# Changing a minibinder against a DUF47 protein

Our target is a DUF47 domain-containing protein from Thermoprotei.

Target sequence: MLKRILRRIYVSPEESVMEMILEHASLCKRAVQLLEEVLKLAVKGEASERGIMGVEKAEREADKLRRAILDQLAEGALPPLSREDFVRLAERVDMIADWSREACRVMRAISDPSRLAKVGKPLLDLASYAREAAEKLFEALQALNTDLERARELIAEVERIEDRGDWTYAECLALLSRSWSEINDPLVLILVEDVENVVDASEDASDVLEEIIVRALR

Starting binder: SDLRARFLKINRASRQIEYRSKEERRAVYDLAIPFLVALQAGSDDAKDWLDRLRREVDRSRRRAAR

Folding the sequences together gives this model.
Amino acid sequence: MLKRILRRIYVSPEESVMEMILEHASLCKRAVQLLEEVLKLAVKGEASERGIMGVEKAEREADKLRRAILDQLAEGALPPLSREDFVRLAERVDMIADWSREACRVMRAISDPSRLAKVGKPLLDLASYAREAAEKLFEALQALNTDLERARELIAEVERIEDRGDWTYAECLALLSRSWSEINDPLVLILVEDVENVVDASEDASDVLEEIIVRALR
Amino acid sequence: SDLRARFLKINRASRQIEYRSKEERRAVYDLAIPFLVALQAGSDDAKDWLDRLRREVDRSRRRAAR
């Protein structure tokens, strides 16, 4: 009786760090959602300072939460064998926000935003895949405690989205190659690389999440 | 130009480094922007920015190799 009441009052360290991991992933998802909105306006030649500031804020909050997660794990949250995997997970998820911020920094440095319109369609497709992958990854994390089969299905979706992203990234590079004399701004290339890295970060995180699930099933 | 070709090579190398921290990576990446801005402006500063970027990329590569 008393032990059951105390368990309802106390959140275990495992439950607390898992809530932080979900919150962190939600902030990283928000960063890429805002990045896509910023890019939609940018390819039309429209600046979105509010959107860029939103990405930067989400990344700052995610970075603070990542540090708190790592501190909890270092202090013994979770069994020792799980800690390394969850450290890797948090670091790979954090890259979603980190690359989104980097993309915004590059966009601010581009002197002629009309050059983005020349790669606009495949760049926006790539940004959409970046958002979709992060959203599927977040859903997989949410399903982890309730439906492992659903979590694994969502991880497989992240991989399929990343495959489409690879094709779209190659399309961006081909278009840049054909338009190089007109664009003549390596910052556009760097921006495309940064958005591709956001897609890849979700797939990298989903690989770590799959390793965690496989070990949990043993 | 020669500087532009050198930058693309350095940038590719930089993006392949396994940096020890997010802060180290950001400190290196932050140098690319002032180089590219100086290059577009035709500024004499562009070479100095590129040399600084190359040195920081080389430093980070050596750290990662240890």
């Amino acid at each position: 009786m008393l032990k059951r009441i105390l368990r309802r009052i106390y959140v275990s360290p495992e439950e607390s760090v898992m809530e932080m991991i979900l919150e962190h992933a939600s902030l990283c998802k928000r960063a890429v959602q805002l990045l896509e909105e910023v890019l939609k306006l940018a390819v039309k030649g429209e600046a979105s300072e509010r959107g860029i500031m939103g990405v930067e804020k989400a990344e700052r909050e995610a970075d603070k939460l990542r540090r708190a997660i790592l501190d909890q794990l270092a202090e013994g949250a979770l069994p020792p064998l799980s800690r390394e995997d969850f450290v890797r997970l948090a670091e790979r998820v954090d890259m979603i926000a980190d690359w989104s911020r980097e993309a915004c920094r590059v966009m601010r440095a581009i002197s002629d935003p009309s050059r983005l319109a020349k790669v606009g369609k495949p760049l926006l497709d790539l940004a959409s895949y970046a958002r979709e992958a992060a959203e599927k990854l977040f859903e997989a994390l949410q399903a982890l405690n309730t439906d492992l089969e659903r979590a694994r299905e969502l991880i497989a979706e992240v991989e399929r989205i990343e495959d489409r992203g690879d094709w779209t990234y190659a399309e961006c590079l081909a278009l840049l190659s054909r338009s190089w004399s007109e664009i003549n701004d390596p910052l556009v290339l760097i921006l495309v690389e940064d958005v591709e890295n956001v897609v890849d970060a979700s797939e990298d995180a989903s690989d770590v999440l799959e390793e965690i699930i496989v070990r949990a099933l043993r | 130009s020669d500087l532009r070709a050198r930058f693309l090579k350095i940038n590719r190398a930089s993006r392949q480094i396994e940096y020890r921290s997010k802060e180290e990576r950001r400190a290196v990446y932050d140098l690319a922007i002032p180089f590219l801005v100086a290059l577009q402006a035709g500024s004499d500063d562009a070479k100095d920015w590129l040399d600084r970027l190359r040195r920081e990329v080389d430093r980070s590569r050596r750290r990662a190799a240890r």

Every structure here is computed, so every effect on binding is a prediction rather than a measurement.

## 1. E23→Q, Y29→R and D30→Y

We begin on the binder's second helix, where E23 pairs with target R67, Y29 rests against target W99, and D30 pairs with target R105. Evaluated together, these changes are predicted to hurt binding badly. No reliable pose emerges. Removing acids and adding arginine near target arginines may be responsible, but we cannot separate the effects. The starting design remains our best so far, the incumbent.

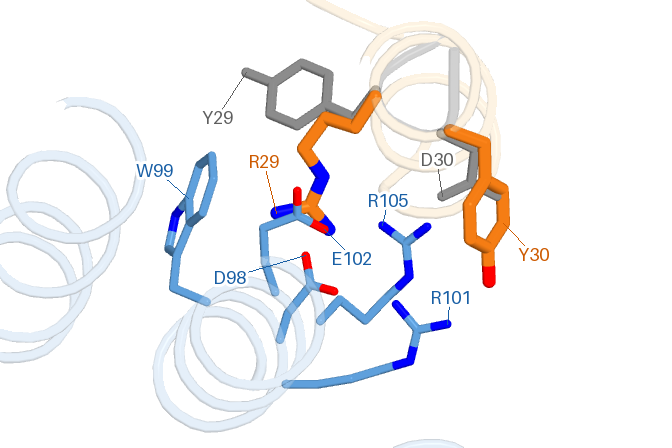
Y29→R and D30→Y overlaid on the earlier pose, with old side chains gray, new ones orange, and target residues, including W99 and R105, blue. Each close-up shows one of several predicted models, with close polar atoms joined by dashes; the text counts only contacts that most of the models share.

## 2. R26→H

On the same helix, binder R26 forms salt bridges with target E59 and D98 while lying against target R101. With histidine there, predicted binding goes down relative to the incumbent. The pose is uncertain, but a shorter, mostly neutral side chain probably cannot bridge both acids.

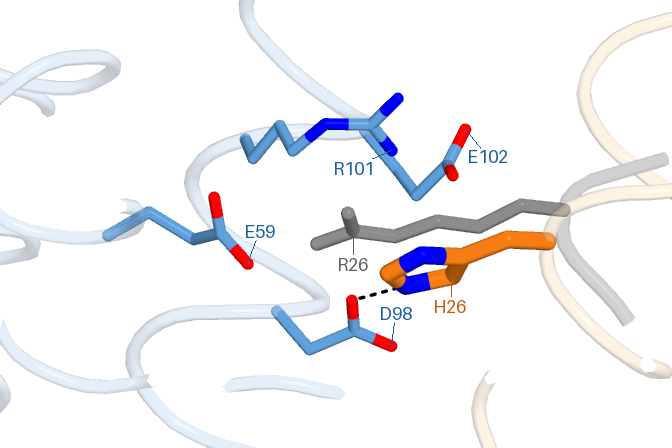
R26→H beside target E59, D98 and R101.

## 3. K22→E

A turn away, binder K22 pairs with target E59, D63 and D94. We would expect the glutamate variant to bind far more weakly than the incumbent. It has no dependable pose, plausibly because the acidic cluster repels the reversed charge.

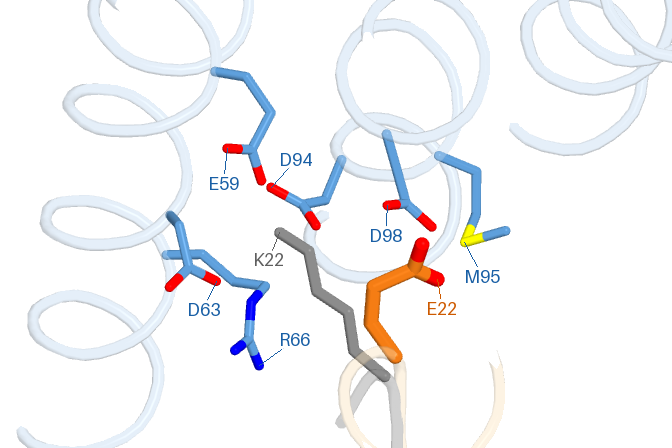
K22→E overlaid on the earlier pose, near target E59, D63 and D94.

## 4. R4→L

Now to the first helix, where binder R4 touches target W180 and P186 and hydrogen-bonds to target N184. For the leucine candidate, predicted affinity is higher, making it the incumbent. L4 keeps only the proline contact, while binder R25 and L36 pick up target M95 and I190, respectively. A compact hydrocarbon may suit the proline ring better than a long, charged chain.

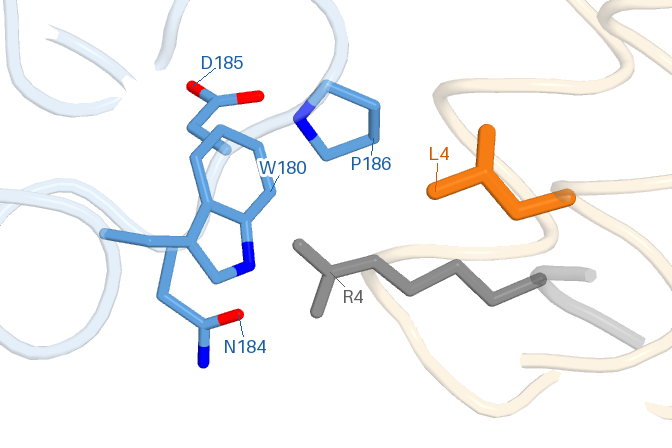
R4→L beside target W180, N184 and P186.

## 5. F7→D and E23→R

Binder F7, on the first helix, leans on target I190, and binder E23 pairs with target R67. When we evaluate both changes, modelled binding suffers greatly. No trustworthy pose results. Either could be costly: one puts charge against a hydrophobic residue, and the other sets arginine against arginine.

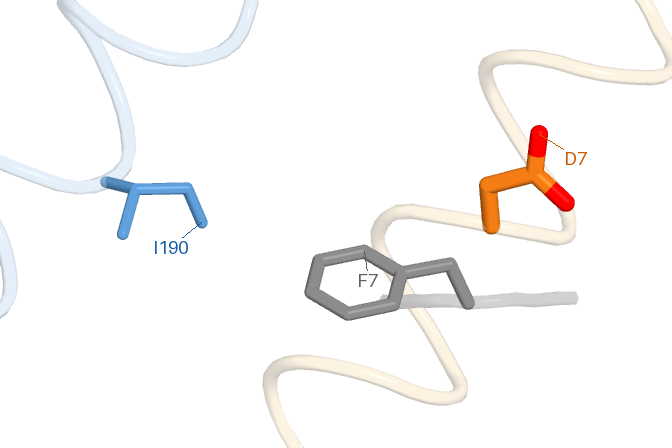
F7→D beside target I190.

## 6. R26→Q

Back to binder R26 and its salt bridges with target E59 and D98. Put glutamine on the binder, and computed binding drops below the incumbent's. Q26 merely grazes target D98, R101, E102 and R105, suggesting that the neutral amide offers little in exchange for the lost charge pairs.

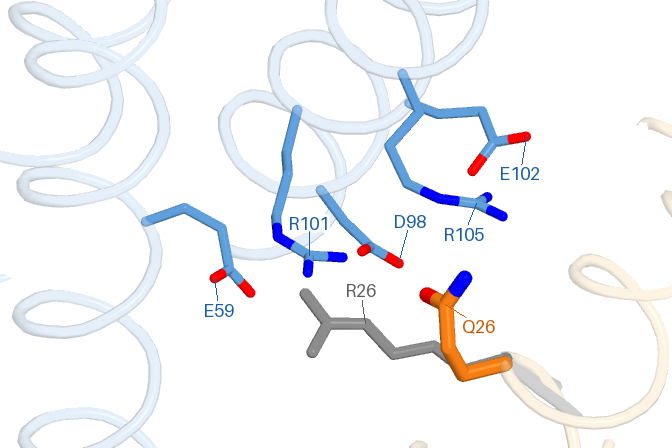
R26→Q among target E59, D98, R101, E102 and R105.

## 7. N11→H

Binder N11, on the first helix, only just reaches target I190 and E193. We would expect the histidine variant to bind more tightly than the incumbent, so we carry it forward. H11 lies against I190 and hydrogen-bonds to E193. Its ring, with a flat face and polar nitrogens, seems suited to this boundary between greasy and charged surface.

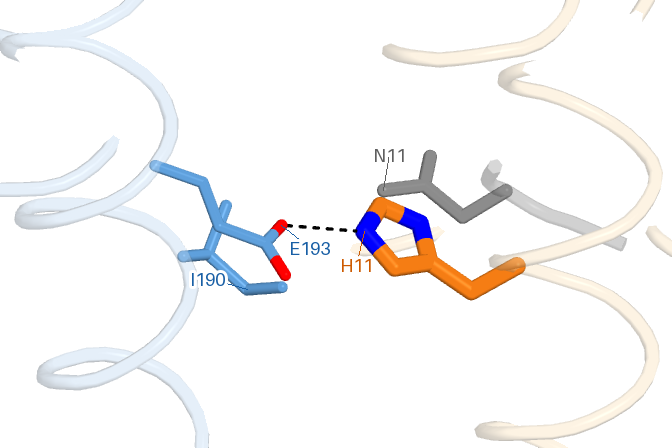
N11→H beside target I190 and E193.

## 8. I33→Q

On the second helix, binder I33 nestles against target R105 and V106. For the glutamine candidate, predicted affinity is far lower than the incumbent's. We have no firm pose, but valine and the hydrocarbon stem of arginine probably make poor partners for a polar amide.

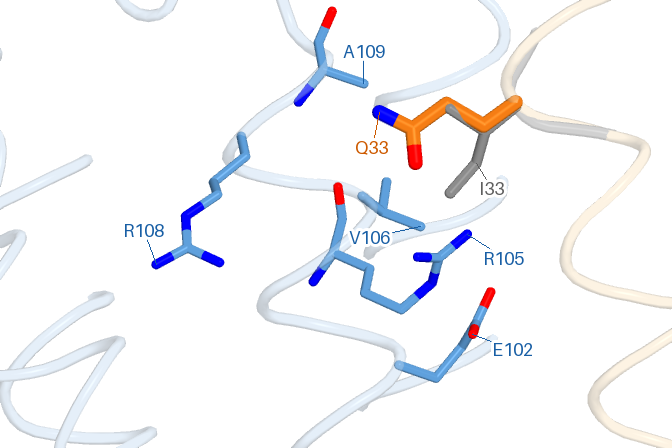
I33→Q overlaid on the earlier pose, near target R105, V106 and A109.

## 9. L4→F

Binder L4 sits against target P186. We evaluate phenylalanine here, and it is predicted to hurt binding severely. The ring still meets P186, but binder F7 loses target I190 and binder R25 loses target W99. Perhaps the extra bulk disturbs how both helices sit. Leucine stays.

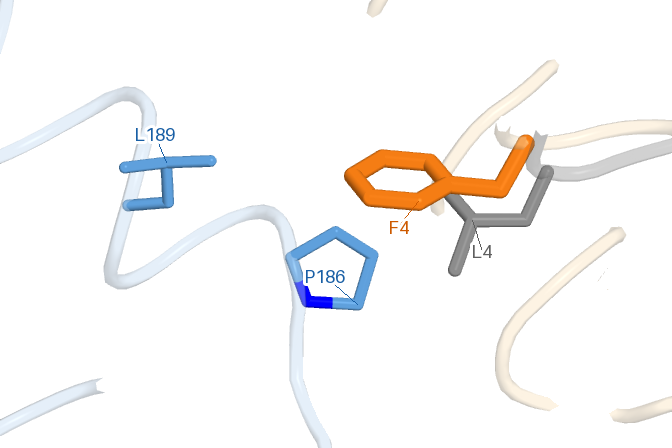
L4→F beside target P186 and L189.

## 10. F7→Y, H11→S and R26→A

Binder F7 and H11 share target I190, H11 also bonds to target E193, and binder R26 bridges target E59 and D98. With these changes on the binder, predicted binding falls far below the incumbent's. The candidate cannot be placed reliably. Serine may be too short to replace histidine's contacts, though we cannot blame any one change.

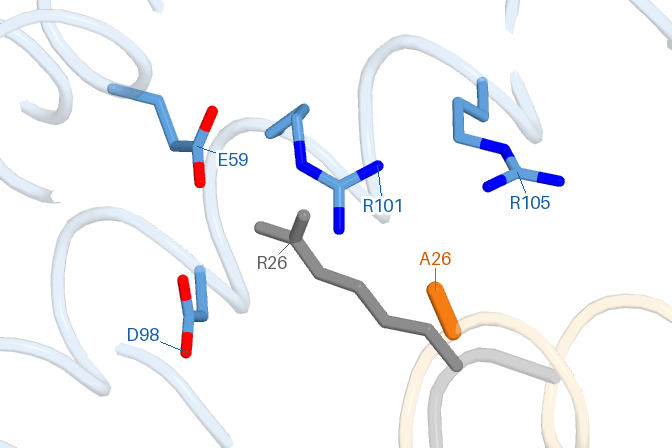
R26→A near target E59, D98 and R101.

## 11. A5→E, R26→H and Y29→A

Binder A5, on the first helix, has no lasting target contact. Binder R26 holds target E59 and D98, and binder Y29 touches target W99. We would expect this variant to bind more tightly, and it becomes the incumbent.

H26 hydrogen-bonds to target D98, A29 brushes target E102 and R105, and E5 finds no steady partner. Binder H11 also settles against target E193. Remember that R26→H alone fared worse. Removing the nearby tyrosine may help accommodate histidine, but E5 or the changes adopted earlier could also matter.

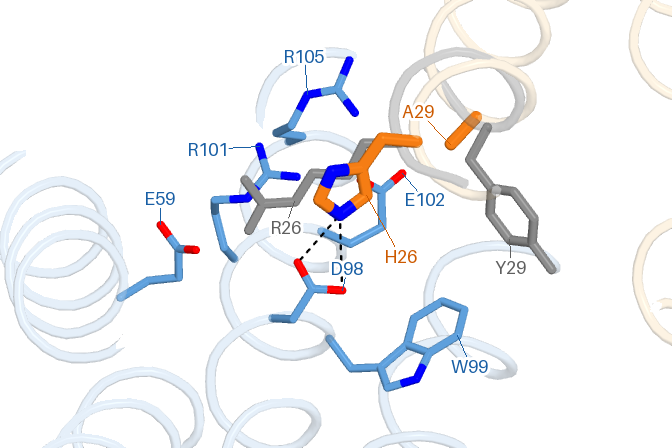
R26→H and Y29→A near target D98, W99, E102 and R105.

## 12. L4→F, K22→S and R25→M

Binder L4 touches target P186, and binder K22 engages the acidic cluster. Binder R25, also on the second helix, pairs with target D98 and lies along target W99. This candidate's modelled affinity is much lower than the incumbent's.

F4 retains the proline, S22 touches target D98, and M25 spreads over target M95, D98 and W99. Binder E18 and Y19 even reach target R92. These gains apparently cannot offset the lost salt bridges and binder H26's lost hydrogen bond, although L4→F was already costly alone.

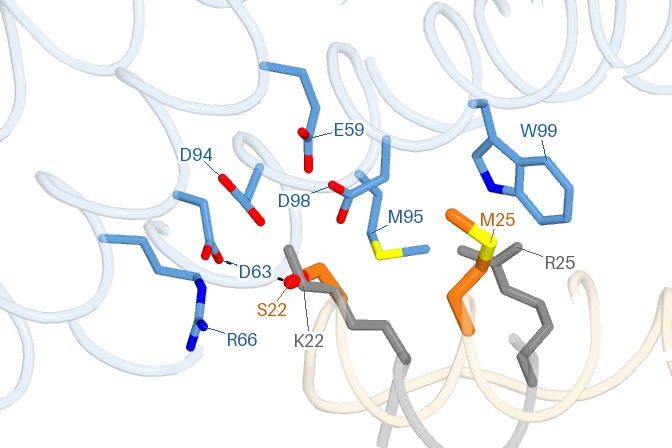
K22→S and R25→M near target E59, D63, D94, D98 and W99.

## 13. A32→M and Q40→V

Farther along the second helix, binder A32 makes no consistent contact, while binder Q40 touches and hydrogen-bonds to target D185. Evaluated as a pair, the changes help predicted binding, and we keep both. M32 reaches target I190, as does binder L36, while V40 rests on target D185 and P186. Broader hydrophobic coverage probably outweighs the lost hydrogen bond, though we cannot divide the credit.

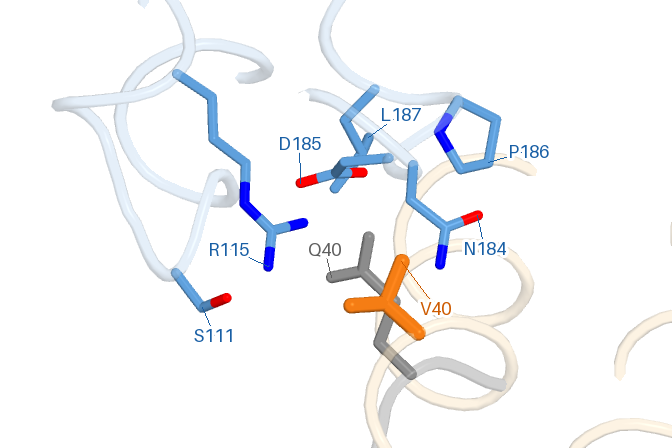
Q40→V beside target D185, P186 and L187.

## 14. K22→W

We return to binder K22, still paired with target E59, D63 and D94. With tryptophan on the binder, computed binding is sharply down from the incumbent's. No convincing pose appears. A bulky neutral ring presumably cannot stand in for a positive charge among these acids.

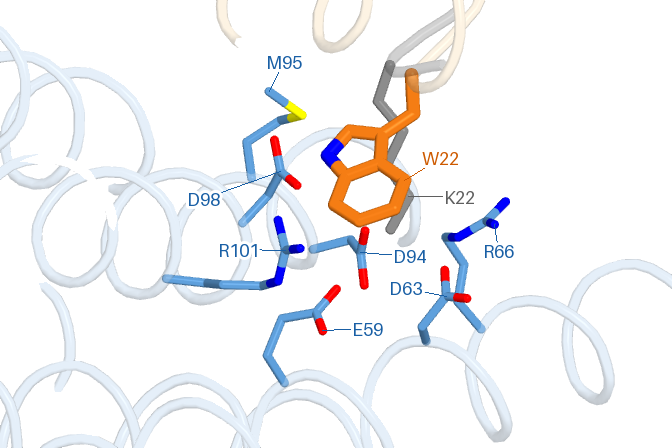
K22→W overlaid on the earlier pose, near target E59, D63 and D94.

## 15. R15→I, R25→L and I33→L

Binder R15, on the first helix, pairs with target E193. Binder R25 engages target D98 and W99, and binder I33 touches target R105 and V106. We would expect this variant to bind far more weakly than the incumbent. Its placement is unresolved. Losing the arginines' salt bridges is a likely cause, though leucine's different shape at position 33 may contribute.

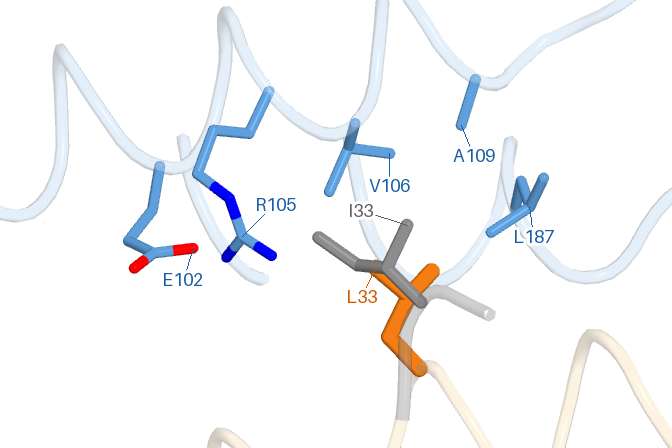
I33→L beside target R105, V106 and A109.

## 16. R25→Y and V37→Y

Binder R25 again starts against target D98 and W99, while binder V37, farther along that helix, skims target A109 and L187. For this candidate, predicted affinity is far lower than the incumbent's.

The binder shifts. Y25 meets target M95 and W99 and hydrogen-bonds to target D204, while Y37 meets target W180, P186 and L189. Binder R15 trades target E193 for D200, and binder H11 and M32 lose their packing against target E193 and I190, respectively. The rings seem to gain contacts at the expense of a better arrangement.

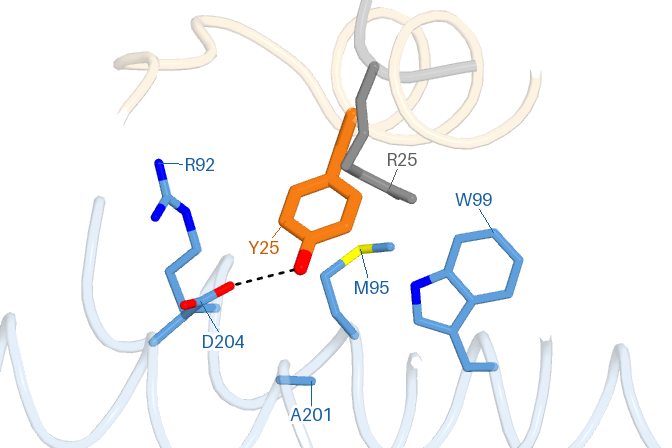
R25→Y near target M95, W99 and D204, with the old binder overlaid on the new pose.

## What this target wants

Our best design is candidate 13, predicted to bind far better than the start. It carries R4→L, A5→E, N11→H, R26→H, Y29→A, A32→M and Q40→V.

Final binder: SDLLERFLKIHRASRQIEYRSKEERHAVADLMIPFLVALVAGSDDAKDWLDRLRREVDRSRRRAAR

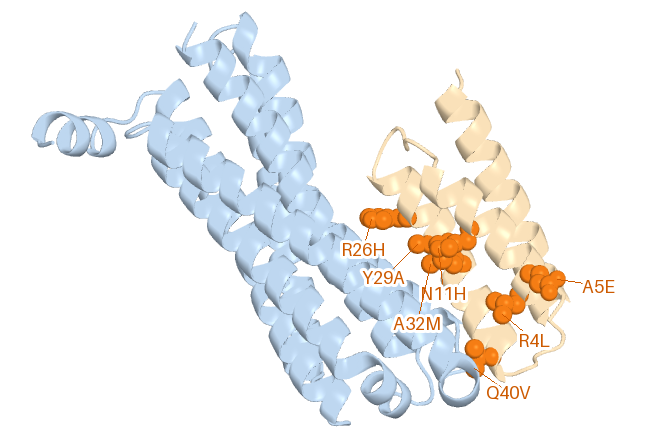
The whole final complex, with the target pale blue, the binder pale orange, and side chains that differ from the start as orange spheres.

First, the predictions favor complementary charge. The clearest case is binder K22 among target E59, D63 and D94. Binder R15, R25 and D30 pair with target E193, D98 and R105, respectively, though none was changed in isolation.

Second, they favor nonpolar side chains over target P186, L187 and I190, supplied by binder L4, F7, M32, L36 and V40, with binder I33 against target R105 and V106. Where target I190 meets E193, binder H11 serves both. Binder H26 bonds to target D98, but is favored only alongside other changes.

Finally, they argue against reversing or removing the charge at binder position 22, putting a polar amide at 33, or enlarging leucine to phenylalanine at 4. New contacts alone are no guarantee: the predictions favor those that leave the core salt bridges and hydrophobic packing in place.